Scientist: A loop tryptophan stands out at this site on the Erysipelothrix [ribosomal protein bS18]-alanine N-acetyltransferase. The binder is a nanobody, numbered sequentially along its chain.

Target: MIRRATQRDLIQIVGIDEKALNNHWSLQTYHDAINNDNYWFFISEEKALINGFVIVLNLDTEAEILQVAVLPQQQRQGIGTLLLNHVEQEMQYRGSMFLEVASNNVSARALYSHLGFEDIAVRHNYYDDGTAAHILRKDLK

Starting binder: QLQLVESGGGLVQAGGSMRLSCAASRNVFLNPVGWHRQAPGKQRELVAKIGPGATSYADSVKGRFTISRDNTKNTVYLQMNSLKVEDTAVYYCAAYITILGEEYWGQGTQVTVSS

Modelled complex:
């Protein structure tokens, strides 16, 4: 189920980072994110196993999704959708959500399109390998 | 809203050191922050960038400049050592927040390096 992350979750969160993400954040970074009121940090948990998380910058009526990660063995089971739906619920279905995604991340882009995100800009040569970033927006009105 | 305020600029002799500060109205340490500079008649250029996973520097400042962050003070610093006359510019900090596809910029602080 979806709940706020606590410091006791850090080992499993870092484990997911190492298995699911290309650009790794340190344990201290996740620790500090949990303690920062500008960020929402939610985890998906089933039988004491954390299988995904989301980190969101909340600027009142606008939010930016900074990380969405799902344990590889548990991908394609709707966990990413559950996490993002929970973010919308926390925004009380008001305002706008933003994120950036690599142009070559086809599965993530398909998920976001299904969830109603729209492409609003492209940042060419954004990543070190020359890959573009797509900037996506979803209005929650 | 997020506001950024640069400080710490001024006049310094070549070979000297100076530290710039970029104070943020909110603690948004997970978003990257960059220091940029604009010399007279030139385009603004990225000097240094700090994010949750990495730092980076322009080739012209590697080994002389250090970007760092103090999350308890909502402040990003640019420590500038071994300053050269060509480092003379207005220095701006910018937060890379994807809201509306725009970056948030500070007002700038003048750095003048005399020979």
């Amino acid at each position: 189920m979806i709940r706020r992350a606590t410091q006791r979750d850090l080992i499993q969160i870092v484990g997911i980072d190492e298995k699911a993400l290309n650009n790794h954040w340190s344990l201290q970074t996740y620790h500090d994110a949990i303690n920062n009121d500008n960020y929402w940090f939610f985890i998906s948990e089933e039988k004491a196993l954390i299988n995904g998380f989301v980190i969101v910058l909340n600027l009142d009526t606008e939010a930016e999704i900074l990380q969405v990660a799902v344990l590889p063995q548990q991908q394609r089971q709707g966990i990413g959708t559950l996490l993002l739906n929970h973010v919308e619920q926390e925004m009380q279905y008001r305002g706008s959500m933003f994120l950036e995604v690599a142009s070559n991340n086809v599965s993530a882009r398909a998920l976001y399109s299904h969830l109603g995100f729209e492409d609003i800009a492209v940042r060419h040569n954004y990543y070190d390998d020359g890959t573009a970033a797509h900037i996506l927006r979803k209005d929650l009105k | 809203q997020l506001q950024l305020v640069e400080s710490g600029g001024g006049l310094v002799q070549a070979g000297g050191s100076m530290r710039l500060s970029c104070a943020a109205s909110r603690n948004v340490f997970l978003n990257p922050v960059g220091w940029h500079r604009q010399a007279p008649g030139k385009q603004r250029e990225l000097v240094a960038k700090i994010g949750p996973g990495a730092t980076s520097y322009a080739d012209s400042v590697k080994g002389r400049f250090t970007i760092s962050r103090d999350n308890t003070k909502n402040t990003v610093y640019l420590q500038m050592n071994s300053l050269k006359v060509e480092d003379t510019a207005v220095y701006y900090c910018a937060a890379y927040i994807t809201i509306l596809g725009e970056e948030y910029w500070g007002q700038g602080t003048q750095v003048t390096v005399s020979s």

Colleague: Every structure and outcome here comes from modelled complexes, with nothing measured. Each step is compared with the parent, the best design so far.

Scientist: With R26W/L100F/G101H, would the binder hold on more firmly?

Colleague: No, less firmly, by prediction. In the parent, Arg26 lies against target Leu59, Leu100 meets target Phe98, and Gly101 has no steady partner. The variant cannot be placed reliably, so no single swap takes the blame.

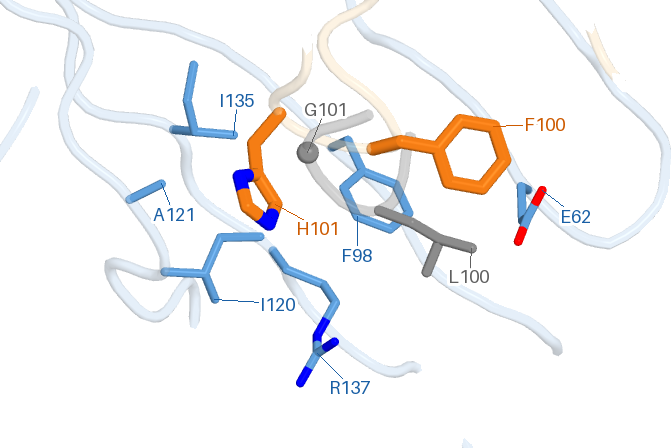
G101H and L100F near target Glu62, Phe98 and Ile120, with old side chains gray, new ones orange and target residues blue. Dashes in these pictures mark polar contacts in a single prediction; only those that persist from model to model count as bonds in the text.

Scientist: Does F29A lose or gain affinity?

Colleague: It loses predicted affinity. Binder Phe29, in CDR1, rests on target Asp32, Ala33, Asn36 and Tyr39. Alanine leaves the pose uncertain, suggesting this parent relies on the ring.

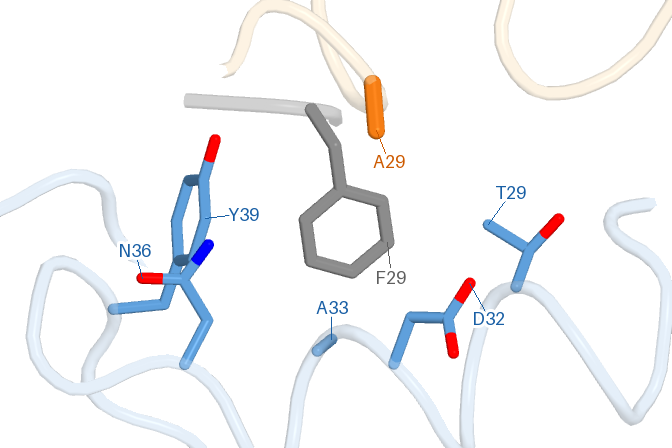
F29A beside target Asp32, Ala33, Asn36 and Tyr39.

Scientist: Claim: V28I/F29A binds better than the parent. Agree or disagree?

Colleague: Disagree; it is predicted to bind worse. Binder Val28 makes a backbone hydrogen bond to target Tyr39. No dependable pose emerges, so enlarging it apparently cannot make up for the missing ring here.

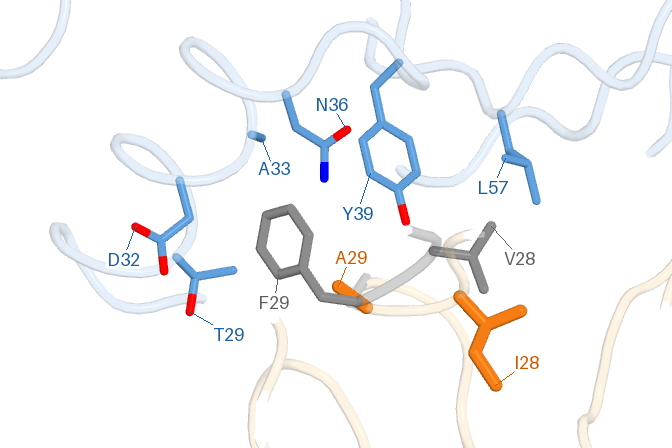
V28I/F29A near target Ala33, Tyr39 and Leu57.

Scientist: Would N27Q/S56N/L100R give a firmer hold?

Colleague: Yes, a firmer predicted hold, and it becomes the parent. In CDR3, Arg100 keeps the packing on target Phe98 and adds a salt bridge to target Glu62. In CDR2, Asn56 hydrogen-bonds to target Asp128, where serine had no steady contact. Binder Gln27 bonds to target Asn36, replacing backbone bonds to Asn36 and Asn38. Elsewhere, bonds form to target Thr29, Arg123 and Tyr126, while those to Tyr39 go. This step cannot separate the three swaps.

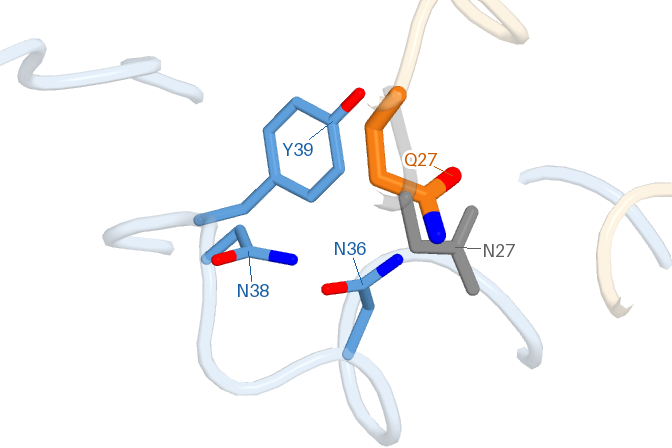
N27Q beside target Asn36, Asn38 and Tyr39.

Scientist: Does affinity rise or fall with Y96T/T98Y?

Colleague: It is predicted to fall sharply. Binder Tyr96 leans on target Tyr126, and binder Thr98 fits against target strand residues Glu64, Phe98 and Leu99. Lost packing or crowding could be responsible, but there is no trustworthy pose to tell.

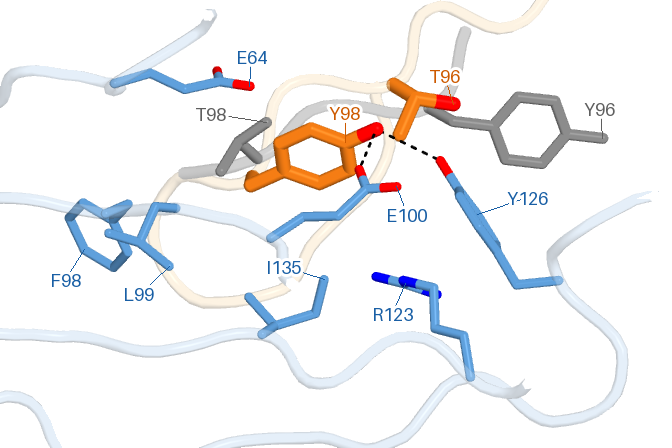
Y96T/T98Y among target Glu64, Phe98, Leu99 and Tyr126.

Scientist: Claim: N56M/Y96N/R100E is the better binder. Agree?

Colleague: Disagree; it is computed to be far worse. Binder Met56 touches target Asp128 without the hydrogen bond, and binder Asn96 still meets target Tyr126. The new glutamate puts a negative charge beside target Glu62, in place of the salt bridge. Repulsion is a plausible contributor.

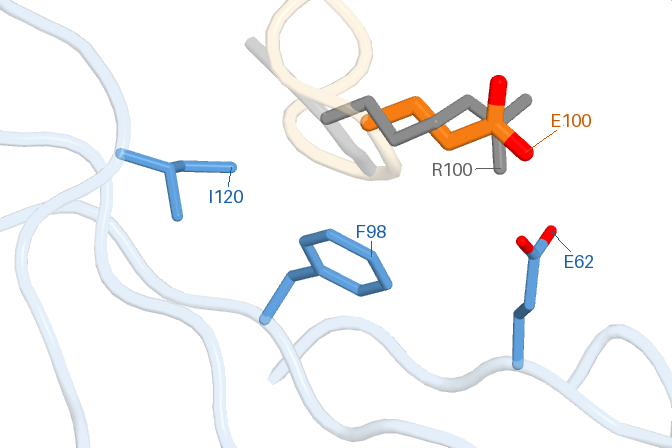
R100E near target Glu62, Phe98 and Ile120.

Scientist: Would P52V tighten the grip?

Colleague: No, the modelled grip loosens. Valine keeps the contact with the target's loop tryptophan, Trp25, but the backbone bond to target Thr29 disappears. Proline's rigidity may hold CDR2 in a suitable shape.

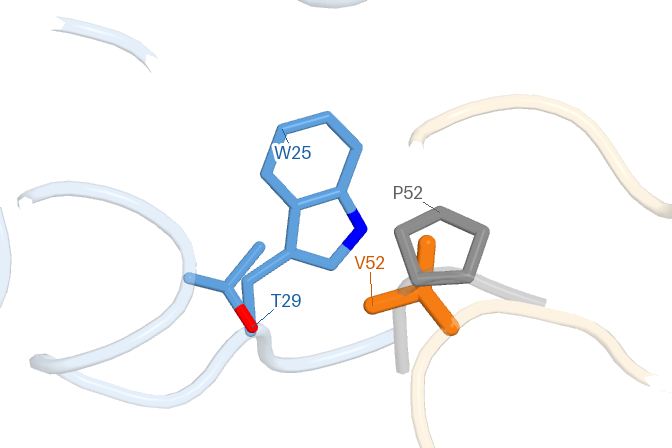
P52V beside target Trp25 and Thr29.

Scientist: Is I99V/R100L a gain or a loss?

Colleague: A large predicted loss. Binder Val99 keeps most of isoleucine's contacts but misses target Ala63, while binder Leu100 only grazes target Glu62 and cannot pair with its charge. Either change may matter.

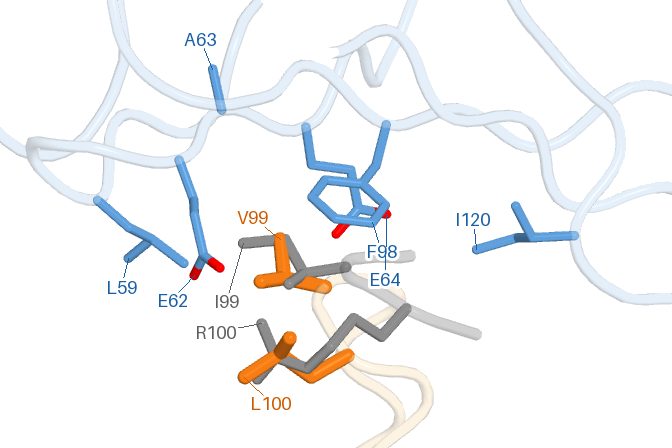
I99V/R100L against target Glu62, Ala63 and Phe98.

Scientist: Claim: I99M improves on the parent. Agree?

Colleague: Disagree; expected binding is much worse. Methionine retains target Leu59, Glu62, Ala63, Glu64 and Phe98, and even reaches Leu57, so its own contacts don't explain the drop. Contacts with target Thr29 and Ala33 are lost elsewhere. Perhaps the stiffer, branched isoleucine fits these strands better.

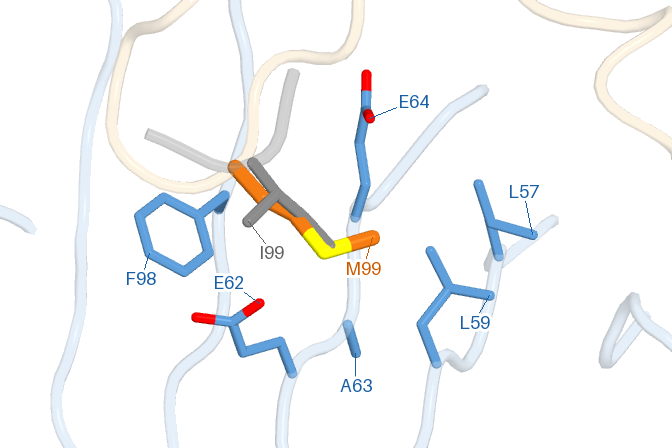
I99M among target Leu57, Leu59, Glu64 and Phe98.

Scientist: With F29Y/R100F, would the binder hold more firmly?

Colleague: No, far less firmly in the prediction. The swaps add a hydroxyl to the ring beside target Asp32, Ala33 and Tyr39, and remove the charge facing target Glu62. With the pose unresolved, their effects cannot be told apart.

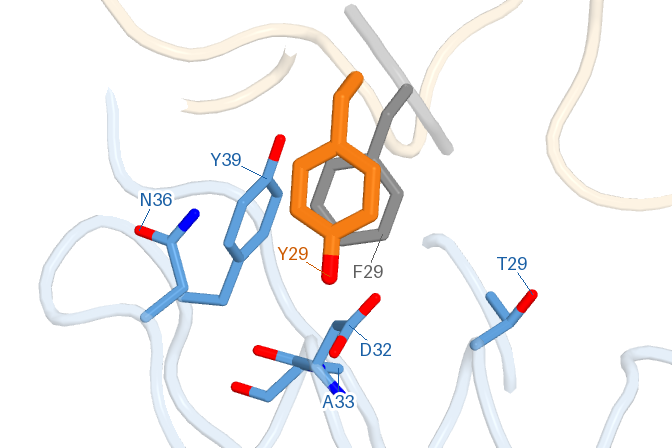
F29Y near target Asp32, Ala33 and Tyr39.

Scientist: Does G53S lose or gain affinity?

Colleague: Neither, as modelled, so the parent stays. Binder Gly53 skims target His24 and Trp25, whereas serine rests on target Asn23. Bonds to target Thr29, Tyr126 and Asp128 drop out, so contacts alone don't explain the tie.

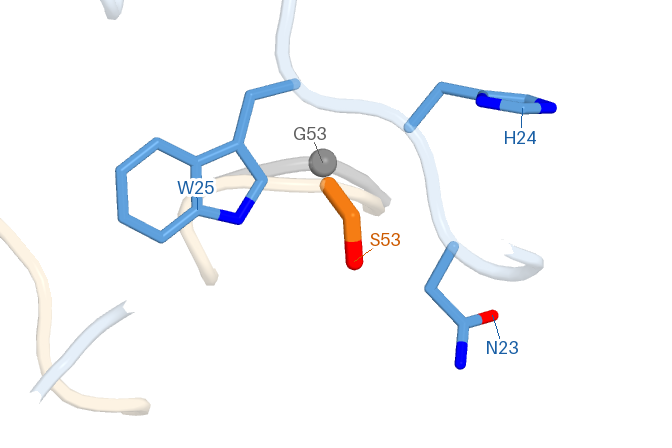
G53S beside target Asn23, His24 and Trp25.

Scientist: Claim: R100L alone makes a better binder. Agree?

Colleague: Disagree; predicted binding is far worse, with no settled pose. This isolates binder Arg100. Leucine is nonpolar and cannot form the salt bridge to target Glu62, so the charge probably matters, consistent with the large losses in variants carrying glutamate or phenylalanine there.

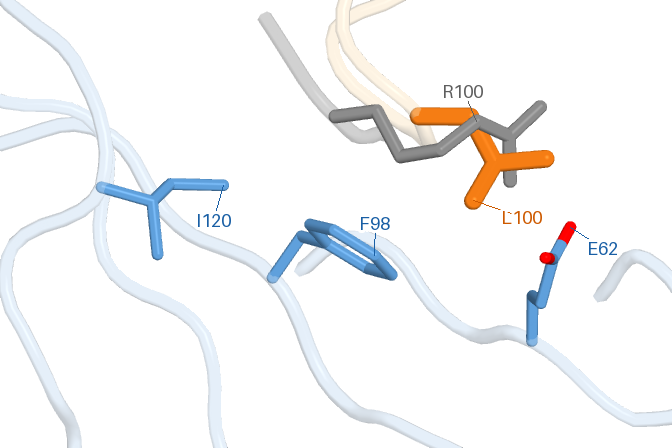
R100L near target Glu62 and Phe98.

Scientist: Would N56R strengthen the hold?

Colleague: Yes, the computed hold is stronger, and this becomes the parent. Binder Arg56 replaces a neutral hydrogen bond to target Asp128 with packing and a salt bridge. A long, positive side chain seems to suit that acidic loop residue, even though the bond to target Asn36 goes.

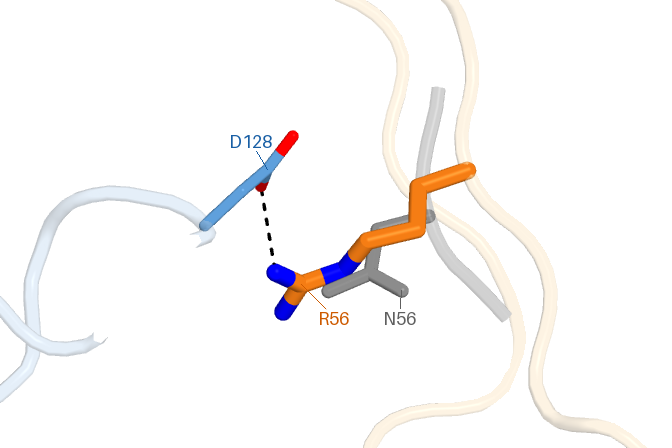
N56R beside target Asp128.

Scientist: On this parent, does F29A gain or lose?

Colleague: Neither, by prediction, and it is not kept. The ring covers target Thr29, Asp32, Ala33 and Tyr39, while alanine just brushes Tyr39. Binder Ile99 gains a backbone bond to target Glu64. The salt bridges acquired since the start may make the ring dispensable.

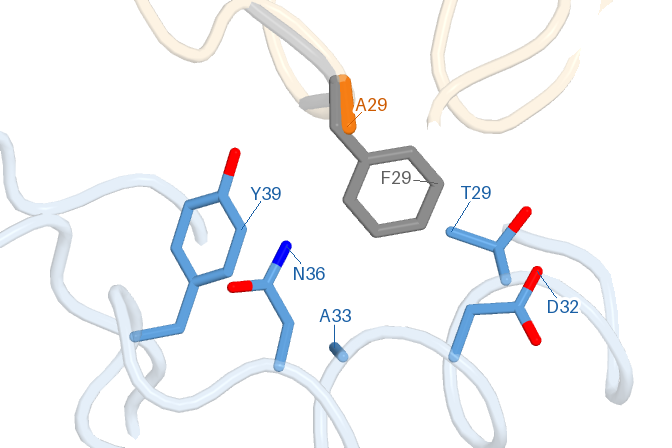
F29A near target Thr29, Asp32, Ala33 and Tyr39.

Scientist: Claim: I97E/E103Q binds better. Agree?

Colleague: Disagree; it is expected to bind worse. Binder position 97 keeps its backbone bond to target Arg123, and 103 still hardly reaches that residue. The cost may be indirect: binder Arg26 loses a salt bridge to target Glu64, and binder Gly101 its backbone bond to target Arg123.

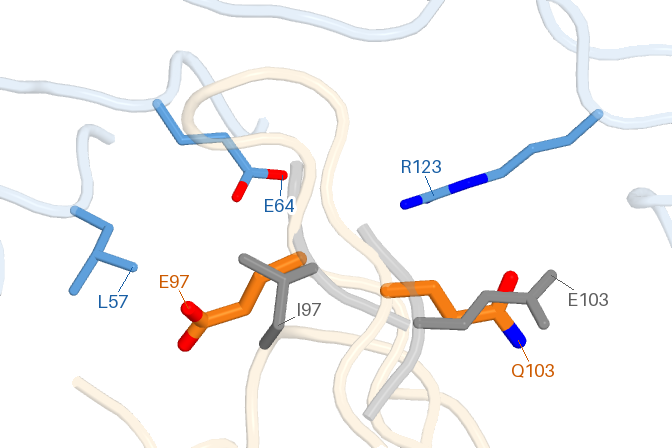
I97E/E103Q near target Leu57, Glu64 and Arg123.

Scientist: Would P32R/I97N/G101I hold on more firmly?

Colleague: No, much less firmly, as modelled. Binder Pro32 lightly touches target Tyr126, whereas arginine forms salt bridges with target Glu64 and Glu100. Binder Ile101 meets target Ile120, but binder positions 97 and 101 both lose their backbone bonds to target Arg123, and the pose shifts. New charge pairs apparently cannot offset the disruption.

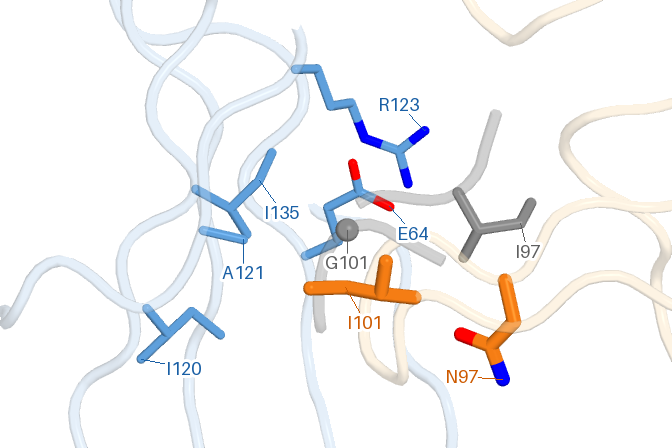
I97N and G101I near target Ile120, Ala121 and Arg123.

Scientist: Does V28I/F29A lose or gain against this parent?

Colleague: It gains predicted affinity and is kept. Binder Ile28 grazes target Tyr39, where valine had no steady contact. Binder Ala29 gives up the ring's wider contacts but stays against that tyrosine and adds a backbone bond to it, while binder Gln27 reaches target Leu57. Since F29A alone is neutral here, isoleucine seems to help, at least alongside alanine. The same pair hurts the starting design, so its value depends on the rest of the binder.

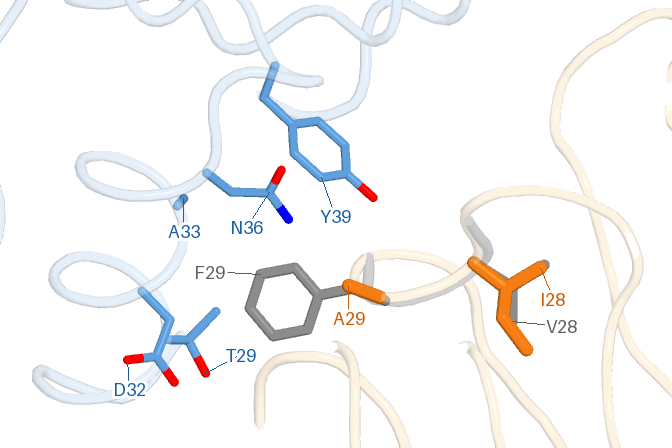
V28I/F29A beside target Ala33, Asn36 and Tyr39.

Scientist: Which design is best overall?

Colleague: That one, carrying N27Q/V28I/F29A/S56R/L100R. It is predicted to bind far better than the start, with a confidently modelled interface.

Final binder: QLQLVESGGGLVQAGGSMRLSCAASRQIALNPVGWHRQAPGKQRELVAKIGPGATRYADSVKGRFTISRDNTKNTVYLQMNSLKVEDTAVYYCAAYITIRGEEYWGQGTQVTVSS

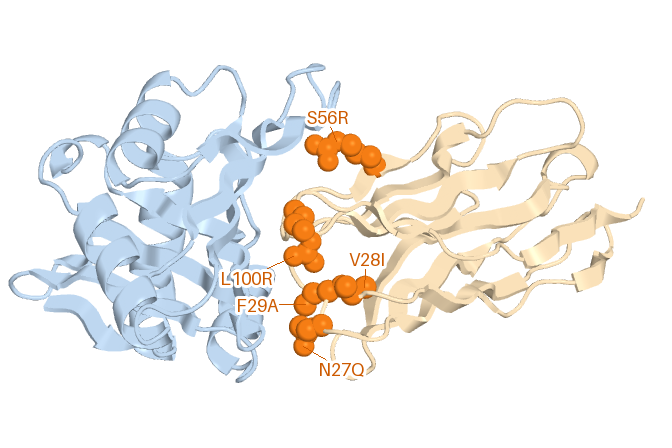
The whole final complex, target pale blue and binder pale orange, with side chains that differ from the start as orange spheres.

Scientist: What does this target want from a binder?

Colleague: The predictions favor arginines at binder positions 56 and 100, paired with target Asp128 and Glu62. In CDR3 they favor branched Thr98 and Ile99 against the target strands around Glu64 and Phe98, with backbone bonds to target Arg123. Binder Pro52 and Leu30 supply nonpolar contact with target Trp25, and binder Arg26 and Asn31 engage target Glu64. With both new arginines present, binder Ile28 and a small Ala29 suit target Tyr39.

They disfavor a nonpolar or acidic residue at binder position 100, methionine at 99, valine at 52, and removing the ring at 29 before the rest of the interface can support it.